A three-helix minibinder on an NYN domain-containing protein

The binder covers a mostly helical surface of the target, the NYN domain-containing protein from Rubellimicrobium rubrum. Greasy side chains line the middle of this surface, acidic and basic residues sit around them, and several loops close the edges. The structures and the binding outcomes described here are all computed, and only experiments could confirm them.

Target sequence: MPHSGWSPVLIQHEERVAVSFPGSVRRVALLVDGDNLPPVLAGAILGTATQLGRVDLRRVYAAEAGFRAWEGVAGFRAIRVGGAKNGTDLLLCIEAVELACQGGIGAFAVASNDRDFTHLAHWLRERGLPILGIGTTKAPATWRAACTEFVALAMPAQAEVVGTVVSSKPLPTIDAKIRDLIRAEGQGDAMAMMMLGARMGSVHKVTLASIGAANWRSYLSERPSLYALDPKGPQAWVRWISG
Starting binder sequence: SAKERAHKFALRYGKKELKKLEKEYKKIKKEKKIDLEDLLELNERVINLYLTVEEMYDEIDMDMPKKLKKKIEKLKEKIYILGMETAEEKAKNQ

The two are predicted to dock like this:
Amino acid sequence: MPHSGWSPVLIQHEERVAVSFPGSVRRVALLVDGDNLPPVLAGAILGTATQLGRVDLRRVYAAEAGFRAWEGVAGFRAIRVGGAKNGTDLLLCIEAVELACQGGIGAFAVASNDRDFTHLAHWLRERGLPILGIGTTKAPATWRAACTEFVALAMPAQAEVVGTVVSSKPLPTIDAKIRDLIRAEGQGDAMAMMMLGARMGSVHKVTLASIGAANWRSYLSERPSLYALDPKGPQAWVRWISG
Amino acid sequence: SAKERAHKFALRYGKKELKKLEKEYKKIKKEKKIDLEDLLELNERVINLYLTVEEMYDEIDMDMPKKLKKKIEKLKEKIYILGMETAEEKAKNQ
């Protein structure tokens, strides 16, 4: 399928079909933000990217939870990004630049709704490399506008998994560190809720990214046998209640 | 008030920690051979600062002040640009 710098022909032909010699098919690098997009979209992402050419590289970048979700998806190489849940963007960008500089890649497909890829899109286009953005309707306008072309995918009807597991005792390492912090820096078995995140980071080097949690309150509230939480407020406390 | 004291604390914390990260960025930027792992680690710390301060403000039913938010976002942008520039330089020198 001839593709002259994303000239549309109009989003077409060829393929018509024409016989393509292997050396004439444009190589595509497909890079997926696995913390942002779920594996249920894998087939649609790949199908969209193959419209650019031959998708020889299919990498998914994700922190712990996303990596576990994507690691079994056939045809994709899952890359575990250390620690930070939202840190996948920088590694993806670094590897895209490396691939672009090595040569042999004729187009990039980047799958995410995250506006942080806007700078990568600009960088690639300034060097004559088309970038197809792939995401959903949640993708910000700045990200979509930076891409050579953007395709919004529909989410499949049922993407949720119903959890039925009864709460078990939490992993001792993280909860032991929280208990020790509360006892060391709080009053008795309680401390100010707004201080917890900052102090866990500085004292124990534990971050939200390292435990895969959206915020500390949600982590603690999921463990009511260990923690008692005040309602939100400037004087809200968290209490260790397991003894 | 307790809300005013909590706001003052969160703002002071956010500004103090951001200054540390900005200083680290400048140190990395001046290196002759920038180590991409240093940028990846710094990026994690910037993200964690943002989320930590955001939660502090959410606890007191306030938005993070726009000036502080913009400064954190600008540092993240600088890290991304430097990371891409460093990757390009490394690839050309191989």

On the target, L90, I94 and V97 lie along one helix, with D89 at its start and C101 further on. D116, H119, L120, W123 and R127 form a second helical patch. M193, M194, M195, G197 and A198 contribute another, and the loops supply N86, G87, T207, N215 and the stretch from K232 to A236.

The binder is a minibinder with three helices. Helix 1 lies near target M194, M195, A198 and P234. Helix 2 runs across the middle, with L36 and L40 against L90 and I94, T52 against G197 and A198, and E55, D58 and E59 among polar and charged groups. Helix 3 sets K76, Y80, M84 and E88 against the two helices that carry D89 and D116.

The first variant carries K3->E, on helix 1. Bottom line on K3->E: predicted binding is unaffected. The binder's K3 makes only marginal contact with target P234, and E3 does the same. Reversing a charge probably matters little where the side chain meets so little of the target. The starting design remains the best design so far.

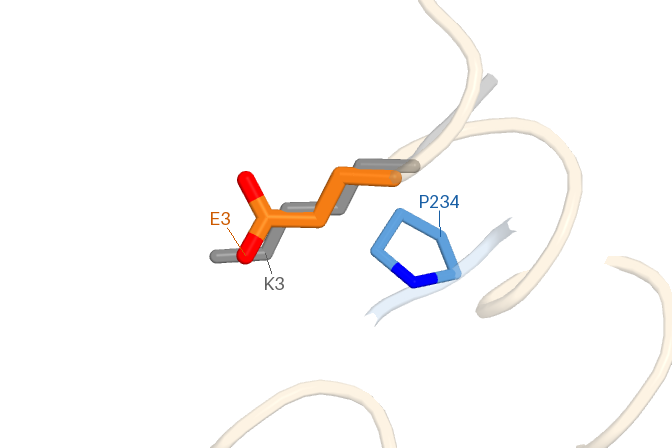
Binder mutation K3->E near target P234, with the old side chain gray, the new one orange and the target's residues blue. Throughout, dashed lines are the polar contacts of just the one model drawn; the text follows the consensus of the predictions, so the two can differ.

The next variant combines L40->Y and N43->T on helix 2 with E88->D on helix 3. It is predicted to engage the target as strongly as the best design so far, so none of the three is kept. Y40 holds L40's contacts with target L90, L91 and I94 and adds K85. T43 only grazes N86, G87 and L90, while D88 keeps the salt bridge to R127 but loses C101. An aromatic ring evidently fits at 40 in the model, and the small gains and losses may cancel.

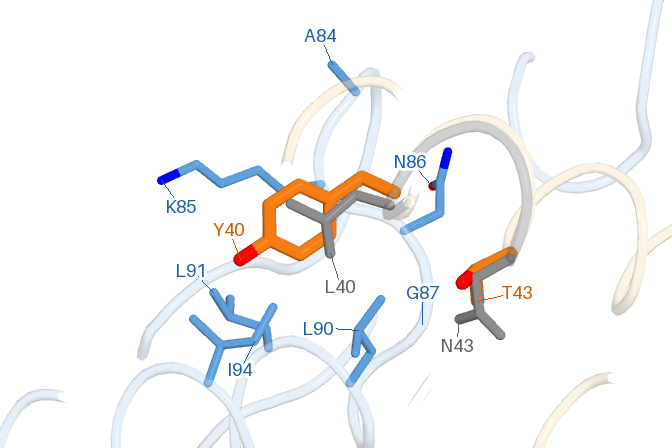
Binder mutations L40->Y and N43->T, with target A84, K85, N86, G87, L90, L91 and I94.

Three helix 2 mutations come next: N48->Q, M56->N and D58->W. Against the best design so far, they are predicted to leave the binder unchanged, and they are not carried forward. Q48 still touches target T207, and N56 still touches M194. W58 gives up the salt bridge to K232 and lies against R217 and K232 instead, while the binder's D61 picks up a salt bridge to K232. That replacement charge pair may be why the loss at 58 costs so little.

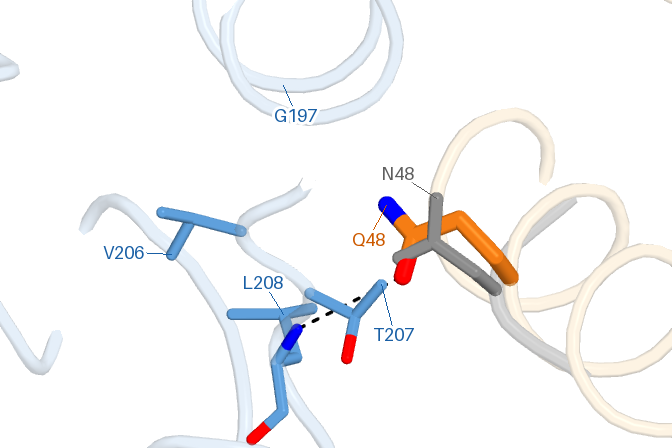
Binder mutation N48->Q, with target G197, V206, T207 and L208.

Another helix 2 variant joins L40->F, T52->I and Y57->E. Together, these mutations are predicted to favor binding to the target, and all three are carried forward. F40 keeps the contacts with target L90, L91 and I94, and I52 keeps those with G197 and A198. Position 57 has no steady contact before or after. Larger nonpolar side chains at 40 and 52 plausibly fill these greasy patches better, but nothing here separates the three contributions. Elsewhere, N43 gains a hydrogen bond to the backbone of N86, while A2 and I60 lose P234.

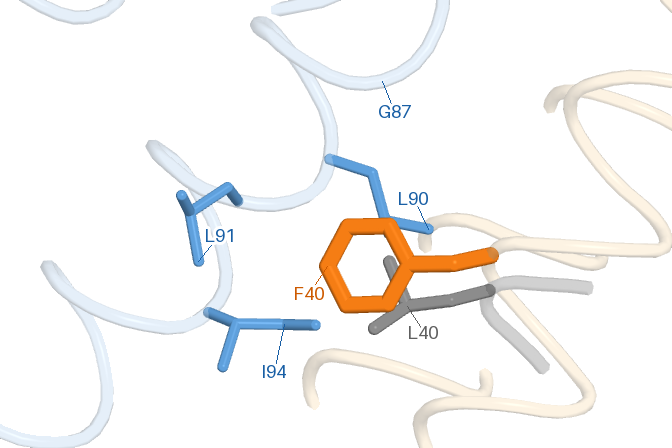
Binder mutation L40->F, with target G87, L90, L91 and I94.

On this new background, helix 1 receives Y13->D. Bottom line on Y13->D: binding is predicted to be unaffected, and Y13 stays. The tyrosine rests against target A198. The aspartate leaves that residue, touches M195 and forms a salt bridge with R199. Trading an aromatic contact for a charge pair looks roughly even, which would fit a position at the margin of the interface.

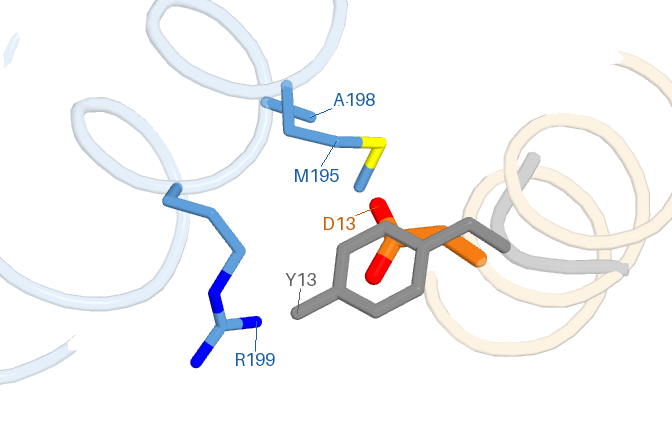
Binder mutation Y13->D, with target M195, A198 and R199.

N43->F places an aromatic ring on helix 2, close to the target's N86 loop. This variant is predicted to engage the target less strongly than the best design so far, and N43 is retained. The asparagine touches L90 and hydrogen-bonds to the backbone of N86. F43 reaches N86, G87 and L90 but cannot make that side-chain hydrogen bond. More contact therefore does not mean a better prediction here; a bulky nonpolar ring may simply suit this partly polar edge poorly.

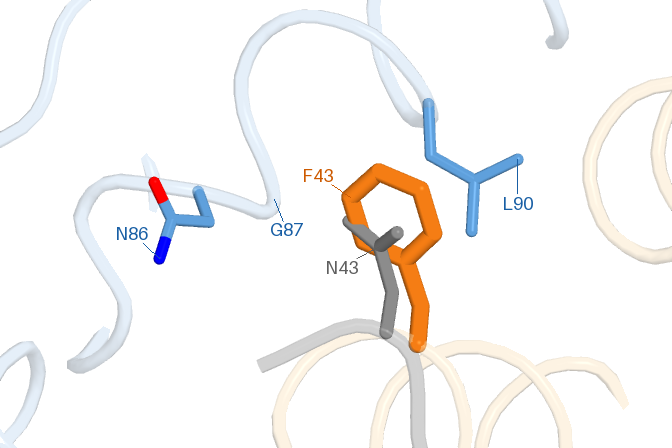
Binder mutation N43->F, with target N86, G87 and L90.

D58->E lengthens an acidic side chain on helix 2. Against the best design so far, it is predicted to leave the binder unchanged, so D58 stays. Both acids form a salt bridge with target K232, although the aspartate also lies snugly against the lysine. The charge is the same and the pairing survives, which probably accounts for the even result.

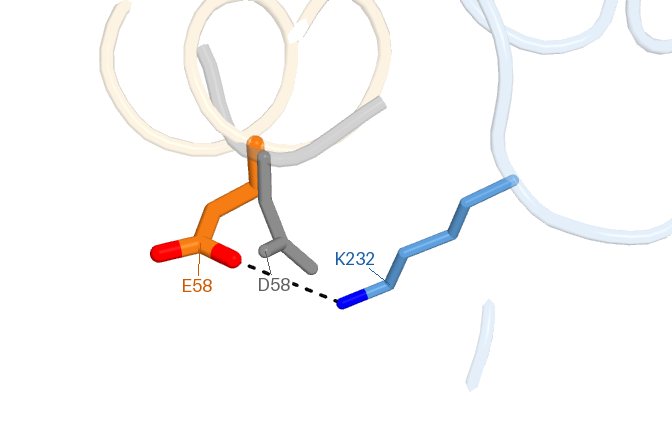
Binder mutation D58->E, with target K232.

Two helix 1 mutations, A2->S and A6->S, are then combined with M84->V on helix 3. The set is predicted to disfavor binding to the target, and none of it is kept. S2 still touches target Q235. S6 keeps M194 and adds a hydrogen bond to the backbone of P234. V84 loses C93 and L120, though it gains W123, and E77 no longer reaches H119. The shorter valine may fill the greasy pocket less well than methionine, but the three mutations cannot be told apart.

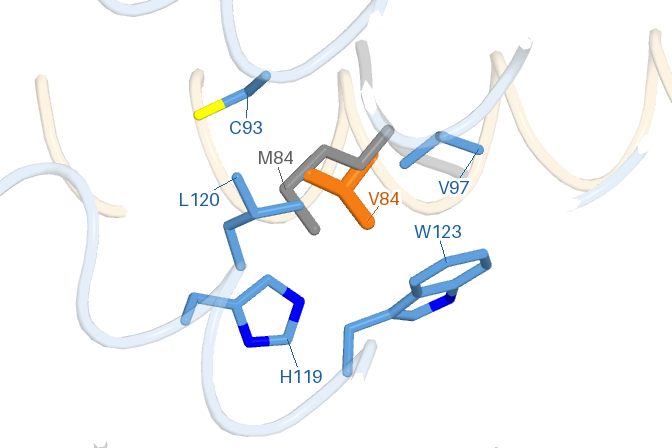
Binder mutation M84->V, with target C93, V97, H119, L120 and W123.

Y80->L, in the middle of helix 3, stands alone. Bottom line on Y80->L: improved binding is predicted, and L80 joins the best design so far. Y80 touches target D89, L90 and D116 and hydrogen-bonds to D116. L80 gives up that bond and the D89 contact, keeps L90 and D116, and gains C93. A compact nonpolar side chain seems to suit L90 and C93 better than a tyrosine with its polar hydroxyl. Nearby, F40 gains contact with A84 and K85, and E44 gains a hydrogen bond to N86.

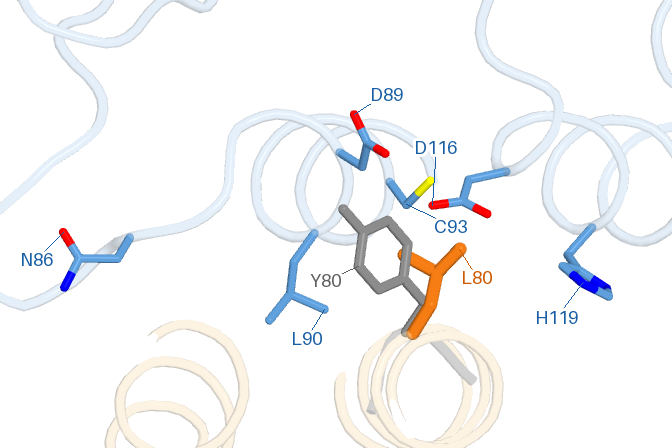
Binder mutation Y80->L, with target N86, D89, L90, C93, D116 and H119.

F40->K tests a charged side chain at the centre of helix 2. This variant is predicted to engage the target less strongly than the best design so far, and F40 stays. The phenylalanine touches target A84, K85, L90, L91 and I94, whereas K40 retains only L90. E44 also loses its contact and hydrogen bond with N86. A positive charge is a poor match for a largely nonpolar patch, and K85 close by is positive too.

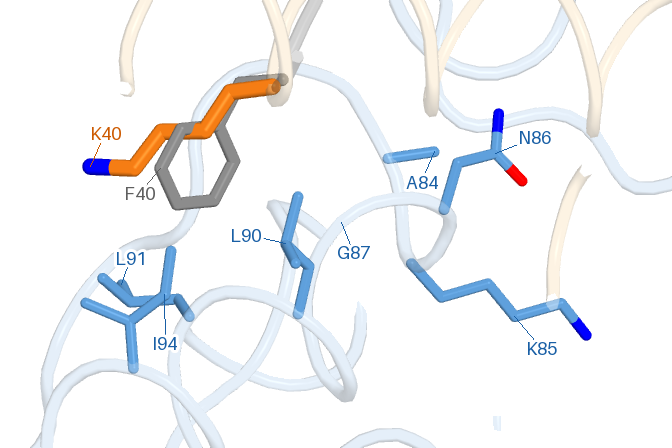
Binder mutation F40->K, with target A84, K85, N86, G87, L90, L91 and I94.

E55->K reverses a charge on helix 2. Against the best design so far, it is predicted to leave the binder unchanged, and E55 is retained. The glutamate lies against target N215 and W216 and hydrogen-bonds to the backbone of W216 and R217. K55 gives all that up for a slight brush with A214, and A2 and A6 on helix 1 lose contacts as well. On contacts alone one would expect a penalty, so they do not explain this result.

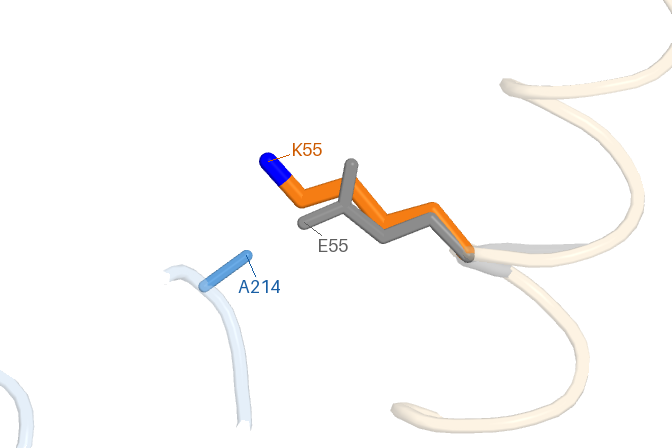
Binder mutation E55->K, with target A214 and the old binder laid onto the new pose.

The following variant has K3->F on helix 1, with K76->R and L80->H on helix 3. Together, they are predicted to disfavor binding to the target, so all three are dropped. F3 still touches target P234, and R76 keeps both salt bridges, to D89 and D116. H80 loses C93 and touches D89 instead, while keeping L90 and D116. A more polar side chain at 80 is a plausible cause, since the other two positions hold their contacts, but the combination leaves this unproven.

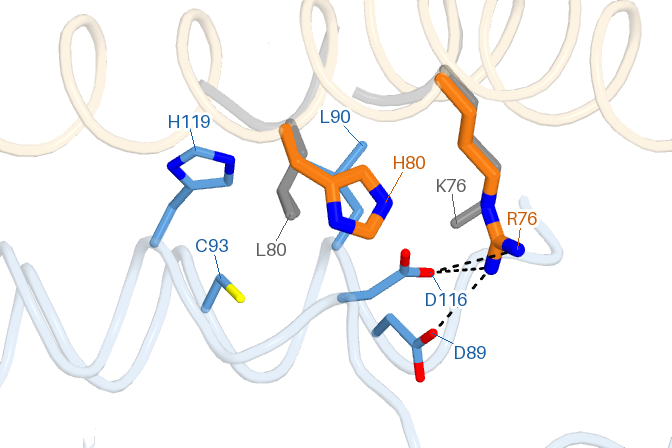
Binder mutations L80->H and K76->R, with target D89, L90, C93, D116 and H119.

K3->E returns, now with L51->G on helix 2 and I81->L on helix 3. Bottom line on this trio: predicted binding is unaffected, and the best design so far stands. E3 touches target P234 as K3 does, and L81 touches H119 as I81 does. G51, with no side chain to speak of, hardly meets L208. Isoleucine and leucine are close in size and polarity, so an even swap at 81 is unsurprising. The contacts do not show why losing L51 goes unpunished.

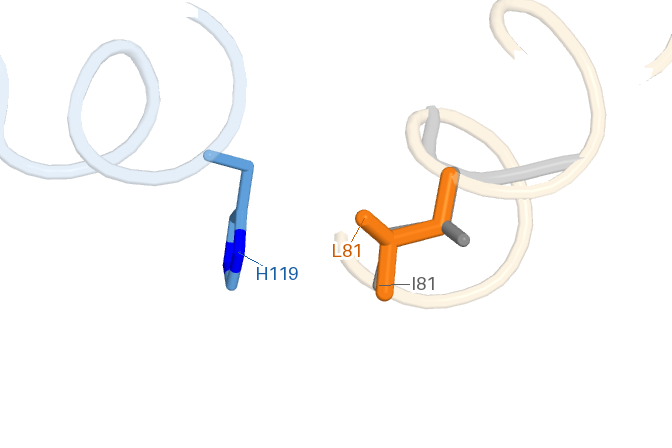
Binder mutation I81->L, with target H119.

Another trio brings N48->D and D58->S on helix 2 and E77->D on helix 3. It is predicted to engage the target as strongly as the best design so far, and it is set aside. D48 keeps its contact with target T207 and its hydrogen bond to the backbone of L208. S58 replaces the salt bridge to K232 with a hydrogen bond. D77 holds on to H119 and adds a salt bridge to R115, but it also sits near the like-charged D116. These opposing charge effects may roughly balance.

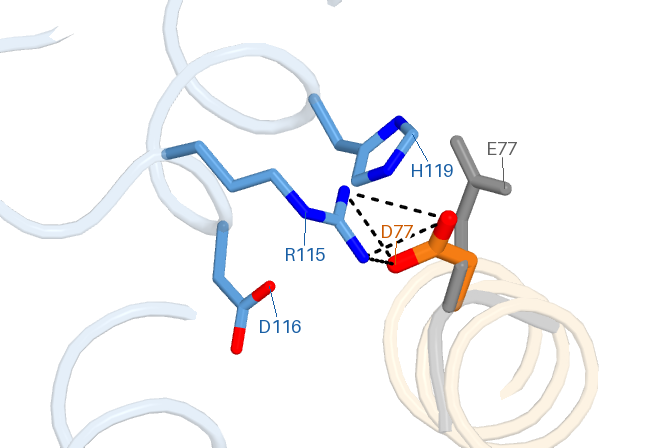
Binder mutation E77->D, with target R115, D116 and H119.

N43->R and N48->D on helix 2 are next paired with L80->E on helix 3. Against the best design so far, they are predicted to leave a poorer binder, and none is adopted. R43 forms salt bridges with target D89 and D116 and hydrogen-bonds to the backbone of N86, and D48 keeps its contacts. E80 loses C93 and brings a negative charge close to D89 and D116. That repulsion could outweigh what the arginine gains, although the mutations were not separated.

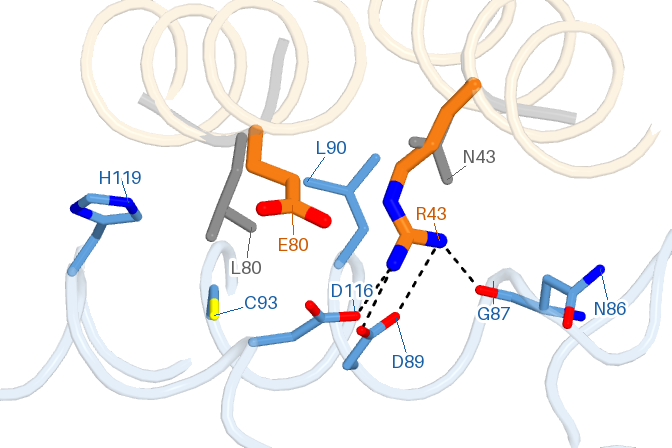
Binder mutations L80->E and N43->R, with target N86, G87, D89, L90, C93, D116 and H119.

E55->T puts a short polar side chain at a helix 2 position already seen as lysine. It is predicted to have a neutral influence on binding to the target, and E55 remains. T55 loses target N215, W216 and the backbone hydrogen bonds, touching M194 instead. A2, A6 and Y13 on helix 1 also lose contacts. As with K55, the lost contacts do not explain the even result.

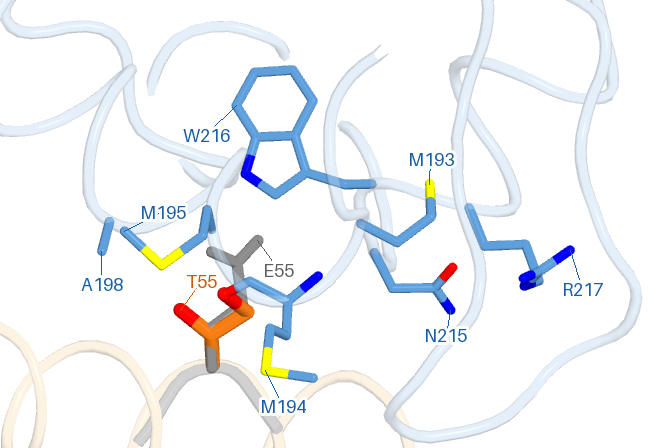
Binder mutation E55->T, with target M193, M194, M195, A198, N215, W216 and R217.

The last variant changes three helix 2 residues: E44->K, E59->K and I60->L. Bottom line on this set: binding is predicted to be unaffected, and the mutations are not carried forward. E44 loses its contacts and hydrogen bonds with target N86 and T207, and K44 finds no steady partner. K59 gives up the salt bridge to R217, as expected when both charges are positive, and L60 only skims M194. The binder also settles into a shifted pose, so contact-by-contact comparison says little about why the prediction holds level.

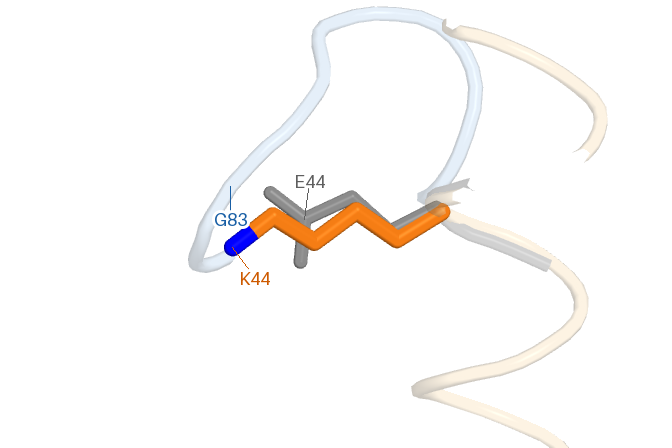
Binder mutation E44->K, with target G83 and the old binder laid onto the new pose.

The overall best is therefore the design carrying L40->F, T52->I, Y57->E and Y80->L. It is predicted to be a far better binder than the starting design, and its modelled interface is confident.

Final binder sequence: SAKERAHKFALRYGKKELKKLEKEYKKIKKEKKIDLEDLFELNERVINLYLIVEEMEDEIDMDMPKKLKKKIEKLKEKILILGMETAEEKAKNQ

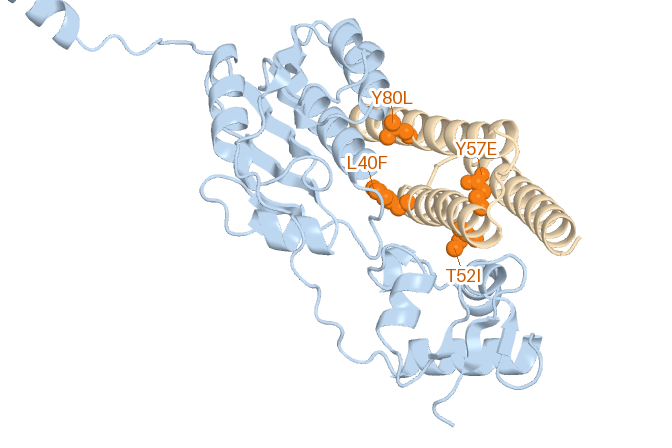
The whole final complex, target pale blue and binder pale orange, with the side chains that differ from the start as orange spheres.

For this target, the predictions favor a binder with a nonpolar core on helices 2 and 3. The clearest position is 80, which faces target L90 and C93 with D89 and D116 close by. Leucine alone improves on tyrosine there, and the variants with histidine or glutamate both fare worse, though each came with other mutations. Position 40 wants a large, nonpolar side chain against L90, L91 and I94: lysine alone is predicted to hurt. Phenylalanine arrived in a favorable set with I52 and E57, so its own share, and theirs, remains open. M84 is probably worth keeping beside C93, V97 and L120, again with doubt, because valine was tried only in company.

Around that core, the predictions favor polarity that matches the target. Position 43 is better left as asparagine than filled with phenylalanine, and a basic residue at 76 can pair with D89 and D116. Positions 3, 13, 48, 55 and 58 look tolerant, since changes there are neutral or appear in poorer sets that do not single them out. What to avoid is a charge buried against the L90 and I94 patch, an acid at 80 near D89 and D116, and the assumption that more contacts always mean stronger predicted binding.